# Changes to an antibody Fv against UPF0434 protein Bphy_0537

The target was UPF0434 protein Bphy_0537 from Paraburkholderia phymatum.

Target sequence: MDARLLEILVCPICKGPLSYDRAAQELICNADKLAYPIRDGIPVMLVDEARQTVEGTPVDLNPGSVA

Starting Fv, with heavy and light chains each numbered sequentially: VH: QVQLVQSGAEVKKPGSSVKVSCKASGGSFINNDLHWVRQAPGQGLEWMGEIVPLLGVIDYNQRFKGRVTITADESTSTAYMELSSLRSEDTAVYYCARPDRKISPNALDIWGQGTLVTVSS VL: DIVMTQTPLSLSVTPGQPASISCRSSQSLLNSKGINLLHWYLQKPGQSPQLLIYEASNRASGVPDRFSGSGSGTDFTLKISRVEAEDVGVYYCMQSVELPYTFGQGTKLEIK

Backbone model:
């Protein structure tokens, strides 16, 4: 079992699994198309800090808003 | 400042194992990847693997799969690399290295002094 | 694995003259944020490698202005505007866009 904390960390929105992007220093939720930053080696699991991985169309995290 | 201090030189027989230590001082140990890179005499640099203590991630270069074990002891801020089933071609200087987060998380900025492992009968 | 090819493998330079080292990768070294994860190291005789240039073009701390890096994607260059005697050693490029990290073969710089 080589990735113990990664198995525990989940997307704050969907509670789904995260992928580790070492090159970008991010934890990716593929379901929500969000990249959570790793800053100073520490994951920042906050939706407001996430980068959207889908080009050109932001993920609408507040349903009912125009994106 | 962050320093990586490695264990001393070792002479080993073929078929045995070696365990090289790398003690970090300064900065947080758990927050930082640690990498192992080796260099055979007169040769280039070869990445062996990494450990990311906070995430619990360990990755190995597939060329060493099954022979390399990387571990860390957070209480002593020390990482270890063990290479088993030693052959004469494993004679090399073994380095630990890590990024400096202030510079780049993906560049190996901080290097240990190296540990010469000689494998001979 | 990403293959890193350096040219030349050996370089003999008169002091005060420029030097240029090329590194070519078999795949793009851009990460998902558009950053080139290509780094240059100098290994002086008897020493550990030291970082010179990170992310293609940024000088590491304490590295003199005569060193510069350029390039993007698959083609990268390290330049030394005026070679000094203390620049002797072996220069390596390294990619860190994917595992395993891989190095170029090295370029040995000598003073003639």
């Amino acid at each position: 079992m080589d990735a113990r904390l990664l198995e525990i960390l989940v997307c704050p929105i969907c509670k789904g699994p995260l992928s580790y992007d070492r090159a970008a220093q991010e934890l990716i939720c593929n379901a929500d198309k969000l990249a959570y930053p790793i800053r100073d080696g520490i994951p920042v699991m906050l939706v407001d800090e996430a980068r959207q991985t889908v080009e050109g169309t932001p993920v609408d995290l507040n349903p009912g808003s125009v994106a | 400042q962050v320093q990586l201090v490695q264990s001393g030189a070792e002479v080993k027989k073929p078929g045995s194992s070696v365990k090289v230590s790398c003690k970090a001082s300064g900065g947080s140990f758990i927050n930082n990847d640690l990498h192992w890179v080796r260099q055979a005499p007169g040769q280039g640099l070869e990445w062996m693997g990494e450990i990311v203590p906070l995430l619990g991630v360990i990755d190995y270069n597939q060329r060493f799969k099954g022979r390399v074990t990387i571990t860390a002891d957070e209480s002593t801020s020390t990482a270890y690399m063990e290479l088993s089933s030693l052959r004469s071609e494993d004679t090399a200087v073994y380095y630990c290295a890590r990024p400096d987060r202030k510079i780049s998380p993906n560049a190996l900025d901080i290097w240990g002094q190296g540990t010469l492992v000689t494998v001979s009968s | 694995d990403i293959v890193m090819t350096q040219t030349p493998l050996s370089l003999s330079v008169t002091p005060g003259q420029p030097a240029s080292i090329s590194c070519r990768s078999s795949q793009s070294l851009l990460n998902s944020k558009g950053i080139n994860l290509l780094h240059w190291y100098l290994q002086k005789p008897g020493q550990s490698p030291q970082l010179l240039i990170y992310e293609a073009s940024n000088r590491a701390s304490g590295v003199p202005d005569r060193f510069s890096g350029s390039g993007s994607g698959t083609d990268f260059t390290l330049k030394i505007s005026r070679v000094e005697a203390e620049d002797v050693g072996v220069y390596y490029c390294m990619q860190s866009v994917e595992l395993p990290y891989t190095f170029g073969q090295g370029t040995k710089l000598e003073i003639k």

All structures and binding outcomes here were computational predictions, and none was measured.

## Heavy Arg101Leu

Heavy Arg101Leu, in CDR-H3, gave a slight predicted gain over the start and became the current lead. Arginine had formed a salt bridge with target Asp40 and hydrogen-bonded to its backbone. Leucine simply rested against Asp40, suggesting that those polar links were dispensable.

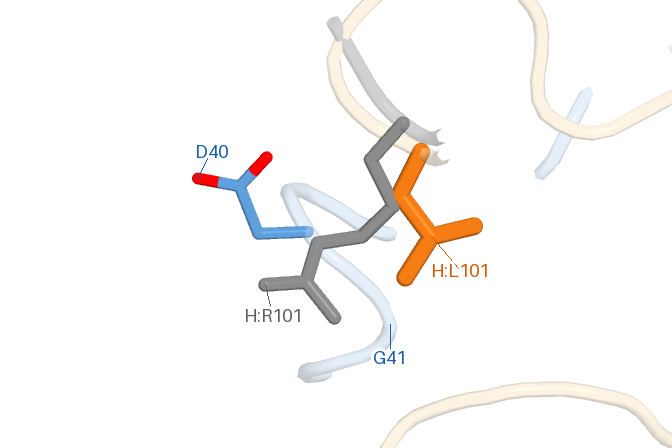
Heavy Arg101Leu, with the old side chain in gray, the new one in orange and target Asp40 and Gly41 in blue. Only one of the repeated predictions is pictured each time, with dashes for its possible hydrogen bonds; the text follows the consensus of the predictions, so the two can differ.

## Heavy Asp33Tyr, heavy Gly56Ile and light Tyr101Asp

The candidate combining heavy Asp33Tyr, heavy Gly56Ile and light Tyr101Asp was predicted to bind worse than the current lead. All three positions gained contacts: heavy Tyr33 hydrogen-bonded to target Tyr20 and Gln25, heavy Ile56 met target Asp2 and Arg4, and light Asp101 formed a salt bridge with target Arg22. However, heavy Leu54 lost target Ile42, and heavy Leu55 lost target Tyr20 and a backbone hydrogen bond to target Leu6. These CDR-H2 losses may have outweighed the additions.

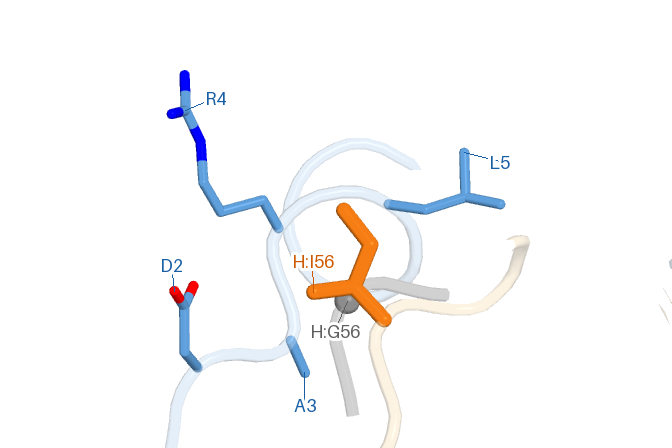
Heavy Gly56Ile beside target Asp2, Ala3, Arg4 and Leu5.

## Light Leu99Gln

Light Leu99Gln, in CDR-L3, came out behind in the prediction. Leucine had lain against target Arg22, and with glutamine the complex could not be modelled reliably. A nonpolar neighbour may better suit the hydrocarbon part of that arginine.

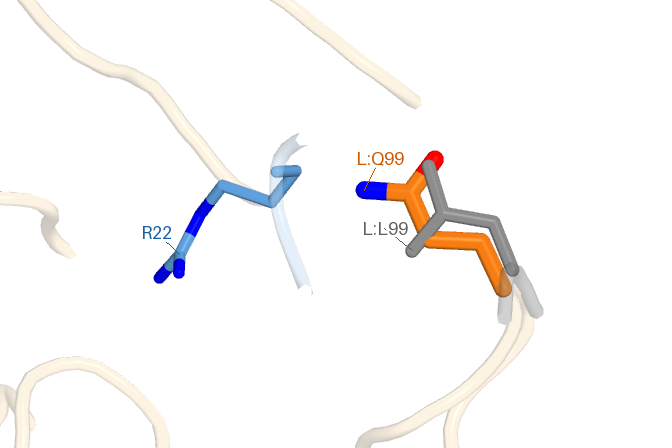
Light Leu99Gln with target Arg22.

## Heavy Asp33Tyr, Pro53Ile and Pro105Thr

Predicted binding was far weaker with heavy Asp33Tyr, Pro53Ile and Pro105Thr together. Heavy Pro105 had sat against target Gln25, while the other two residues only grazed the target. Replacing two prolines could have altered the loop shapes, but no dependable binding arrangement emerged, and no single change could be blamed.

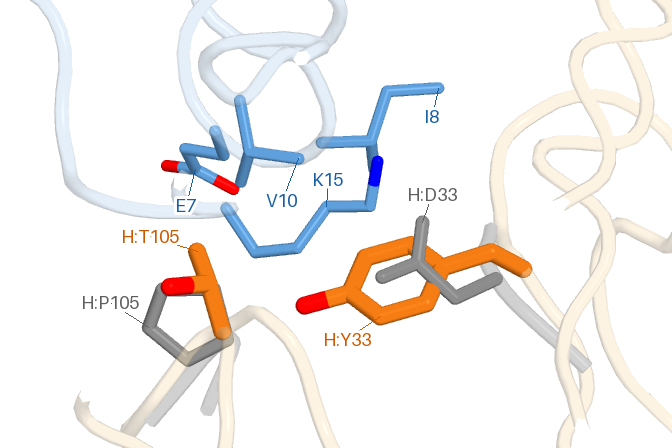
Heavy Pro105Thr and Asp33Tyr, with the old binder overlaid on the new pose near target Glu7, Ile8, Val10 and Lys15.

## Light Ala56Val

Light Ala56Val, in CDR-L2, left predicted binding about the same, and the current lead stayed. Neither side chain touched the target consistently. Elsewhere, heavy Lys102 met target Asp40 and light Ser32 hydrogen-bonded to target Arg51, without evident benefit.

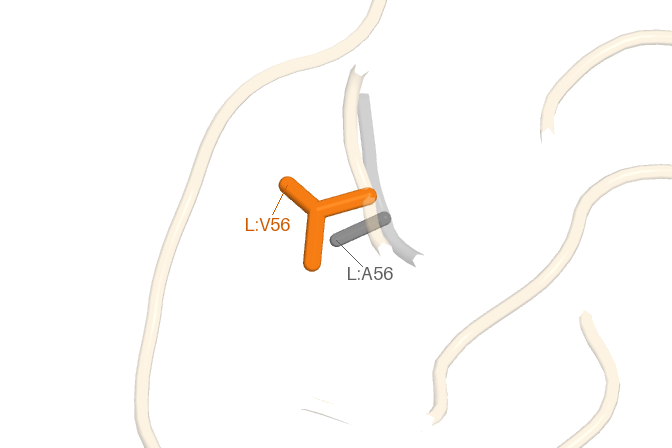
Light Ala56Val, with no target residue near enough to draw.

## Light Leu37Met

The light Leu37Met candidate underperformed in silico. Leucine in CDR-L1 had fitted against target Ala23, which methionine only brushed. The branched side chain probably matched this small nonpolar spot better, and a new hydrogen bond from the heavy Gly56 backbone to target Arg4 did not compensate.

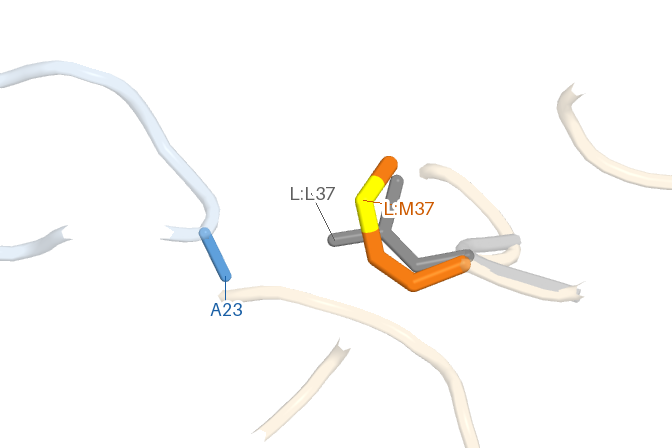
Light Leu37Met beside target Ala23.

## Heavy Asp100Asn, heavy Leu101Arg and light Glu98Gln

Together, heavy Asp100Asn, heavy Leu101Arg and light Glu98Gln came out about level in the prediction and did not displace the current lead. The restored arginine touched target Asp40 and hydrogen-bonded to target Gln25, without its original salt bridge. The other two positions had no lasting target contact before or after.

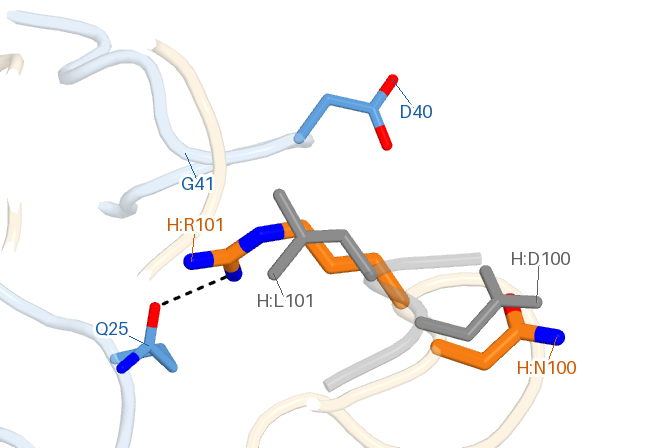
Heavy Leu101Arg and Asp100Asn with target Gln25, Asp40 and Gly41.

## Heavy Pro53Ile, heavy Leu55Phe and light Lys33Val

A large predicted loss followed heavy Pro53Ile, heavy Leu55Phe and light Lys33Val. Heavy Leu55 had nestled against target Tyr20 and Pro43, with backbone hydrogen bonds to target Leu5 and Leu6. Light Lys33 had formed a salt bridge with target Glu26, which valine cannot make. Disturbing either site, or the loop at heavy Pro53, could have mattered, but the new pose was too uncertain to tell.

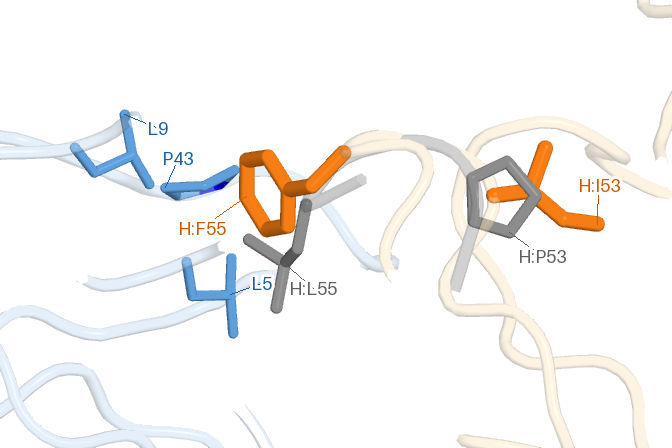
Heavy Leu55Phe and Pro53Ile, with the old binder superimposed on the new pose near target Leu5, Leu9 and Pro43.

## Heavy Gly56Val, heavy Asn106Met and light Asn31Leu

The candidate carrying heavy Gly56Val, heavy Asn106Met and light Asn31Leu was predicted to bind far worse. Heavy Asn106 and light Asn31 had hydrogen-bonded to the backbone of target Arg22 and Ala23, respectively. The changes removed both amides and added bulk at the glycine. No trustworthy complex resulted, and their effects could not be separated.

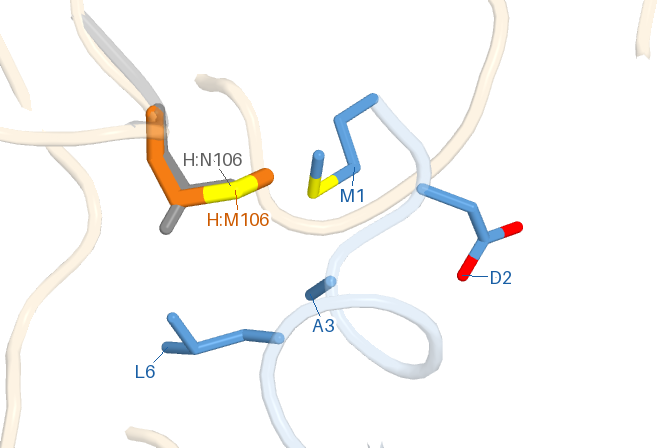
Heavy Asn106Met, with the old binder laid over the new pose near target Met1, Asp2, Ala3 and Leu6.

## Heavy Gly56Trp

Heavy Gly56Trp weakened predicted binding. Where glycine had only skimmed the target, tryptophan lay against target Met1, Ala3, Arg4 and Leu5 and made a backbone hydrogen bond to Arg4. Meanwhile, heavy Leu55 lost target Pro43 and its backbone bond to target Leu6, and heavy Val57 lost target Tyr20. As in the isoleucine candidate, bulk here seemed to unseat neighbouring residues.

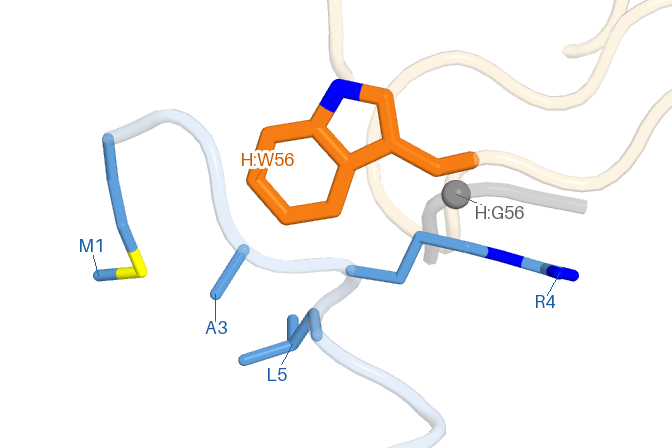
Heavy Gly56Trp with target Met1, Ala3, Arg4 and Leu5.

## Heavy Asp33Pro, light Ala56Val and light Glu98Gln

With heavy Asp33Pro, light Ala56Val and light Glu98Gln, the candidate outperformed the current lead in silico, and all three were carried forward. Heavy Asp33 had grazed target Tyr20, and none of the new residues held a target contact, so contacts did not explain the gain. Both light changes had appeared in neutral candidates. Proline might have helped by stiffening CDR-H1 or removing a charge, but it was never tested alone.

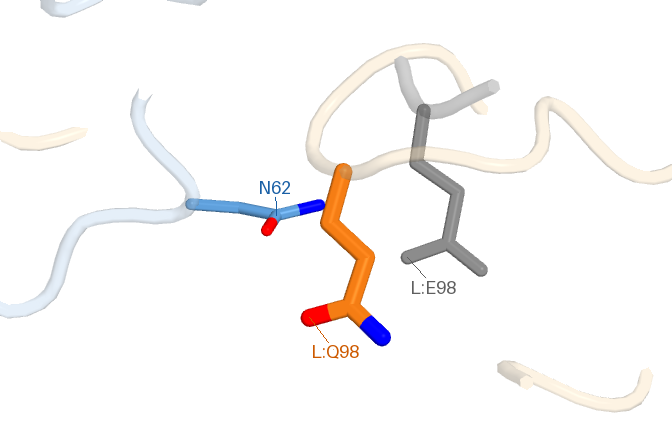
Light Glu98Gln with target Asn62.

## Heavy Asn106Ile

Heavy Asn106Ile, in CDR-H3, made little predicted difference and was not kept. Asparagine had hydrogen-bonded to the backbone of target Arg22 and touched target Ala23, whereas isoleucine leaned on Arg22 alone. Light Tyr101 and Lys33 gained contacts with target Arg22 and Arg51, respectively, while heavy Lys102 lost its salt bridge to target Asp40. These shifts may have cancelled out.

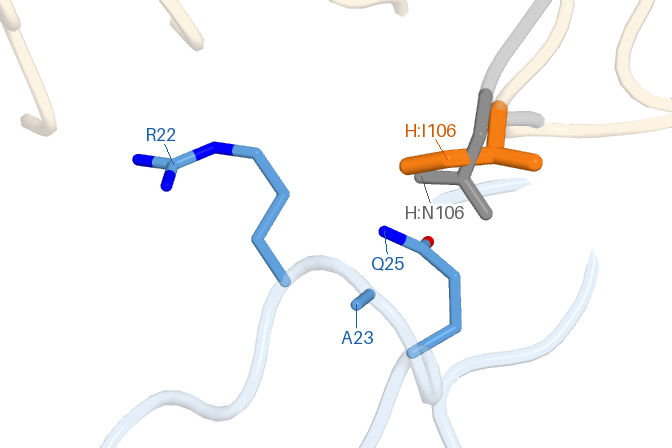
Heavy Asn106Ile beside target Arg22, Ala23 and Gln25.

## Heavy Pro105His

Heavy Pro105His produced a predicted loss. Histidine kept proline's contact with target Gln25, added a hydrogen bond to it and reached target Ile38 and Asp40. However, heavy Asn106 lost target Ala23, and heavy Glu74 approached the similarly charged target Asp2. Proline's hold on the loop shape may have been worth more than the added contacts.

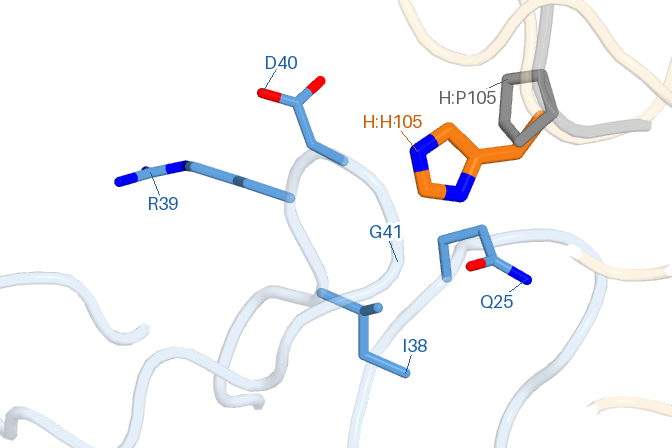
Heavy Pro105His with target Gln25, Ile38 and Asp40.

## Heavy Asn106Leu

Heavy Asn106Leu came out slightly ahead in the prediction and became the current lead. Leucine gave up asparagine's hydrogen bond but, unlike isoleucine, lay against both target Arg22 and Ala23. Arg22 also switched partners, trading salt bridges with heavy Glu50 and Asp59 for hydrogen bonds to light Tyr101 and the backbones of light Ser96 and Val97. Leucine's shape may have favored this arrangement.

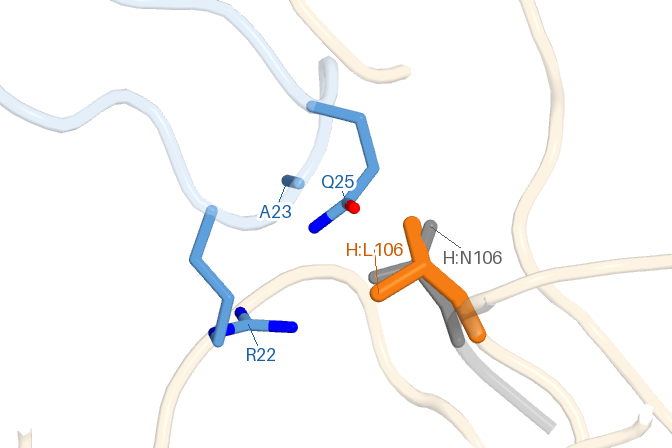
Heavy Asn106Leu beside target Arg22, Ala23 and Gln25.

## Heavy Leu101Asn

Predicted binding was essentially unchanged by heavy Leu101Asn, so leucine stayed. Both residues rested against target Asp40, suggesting a tolerant position. Heavy Leu106 gained target Gln25 and heavy Glu74 neared target Asp2, while heavy Leu55 lost target Leu6 and heavy Lys102 lost its salt bridge to Asp40.

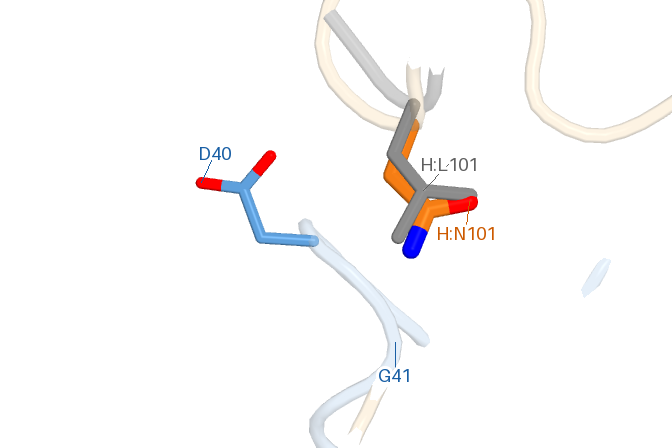
Heavy Leu101Asn with target Asp40 and Gly41.

## Heavy Leu55Glu

Heavy Leu55Glu fell far behind in the prediction. Leucine had sat among target Leu6, Tyr20 and Pro43, and the glutamate candidate could not be placed with confidence. Burying a charge against this largely nonpolar patch was probably too costly.

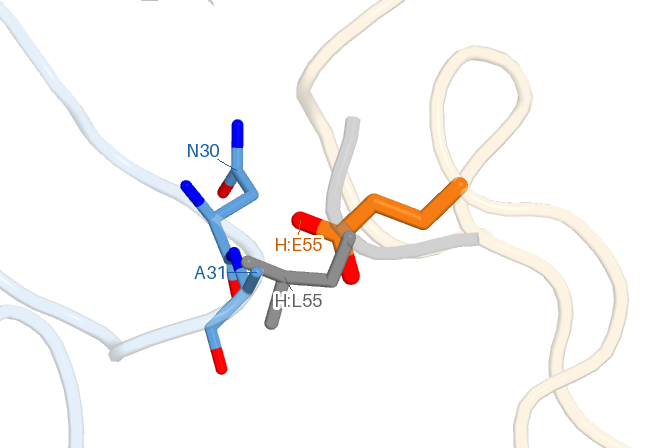
Heavy Leu55Glu, with the old binder overlaid on the new pose near target Asn30 and Ala31.

## The final design

The best design overall carried heavy Asp33Pro, Arg101Leu and Asn106Leu with light Ala56Val and Glu98Gln. It was predicted to bind far better than the start, with moderate confidence in the modelled interface.

Final sequence: VH: QVQLVQSGAEVKKPGSSVKVSCKASGGSFINNPLHWVRQAPGQGLEWMGEIVPLLGVIDYNQRFKGRVTITADESTSTAYMELSSLRSEDTAVYYCARPDLKISPLALDIWGQGTLVTVSS VL: DIVMTQTPLSLSVTPGQPASISCRSSQSLLNSKGINLLHWYLQKPGQSPQLLIYEVSNRASGVPDRFSGSGSGTDFTLKISRVEAEDVGVYYCMQSVQLPYTFGQGTKLEIK

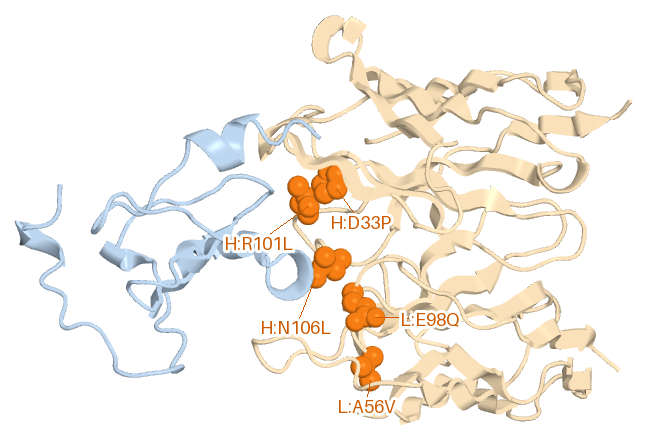
The whole final complex, with the target pale blue, the binder pale orange and side chains that differ from the start as orange spheres.

## What the predictions favored

In CDR-H2, the predictions favored aliphatic side chains: heavy Leu54 against target Leu5 and Ile42, heavy Leu55 against target Leu6, Tyr20 and Pro43, and heavy Val57 against Tyr20. Glycine remained the preferred residue at heavy 56.

Around target Arg22 and Ala23, they favored leucines at heavy 106, light 37 and light 99, with heavy Pro105 against nearby target Gln25. Polar partners completed the site: light Asn31 for the target Ala23 backbone, light Ser32 for target Asp21, light Lys33 for target Glu26, and CDR-L3 hydrogen bonds for Arg22. Heavy Lys102 paired with target Asp40, while heavy 101 needed no charge.

The predictions argued against a negative charge at heavy 55, bulk at heavy 56, and replacing heavy Pro105, light Leu37 or light Leu99. Added contacts often brought no predicted gain when neighbouring residues lost theirs.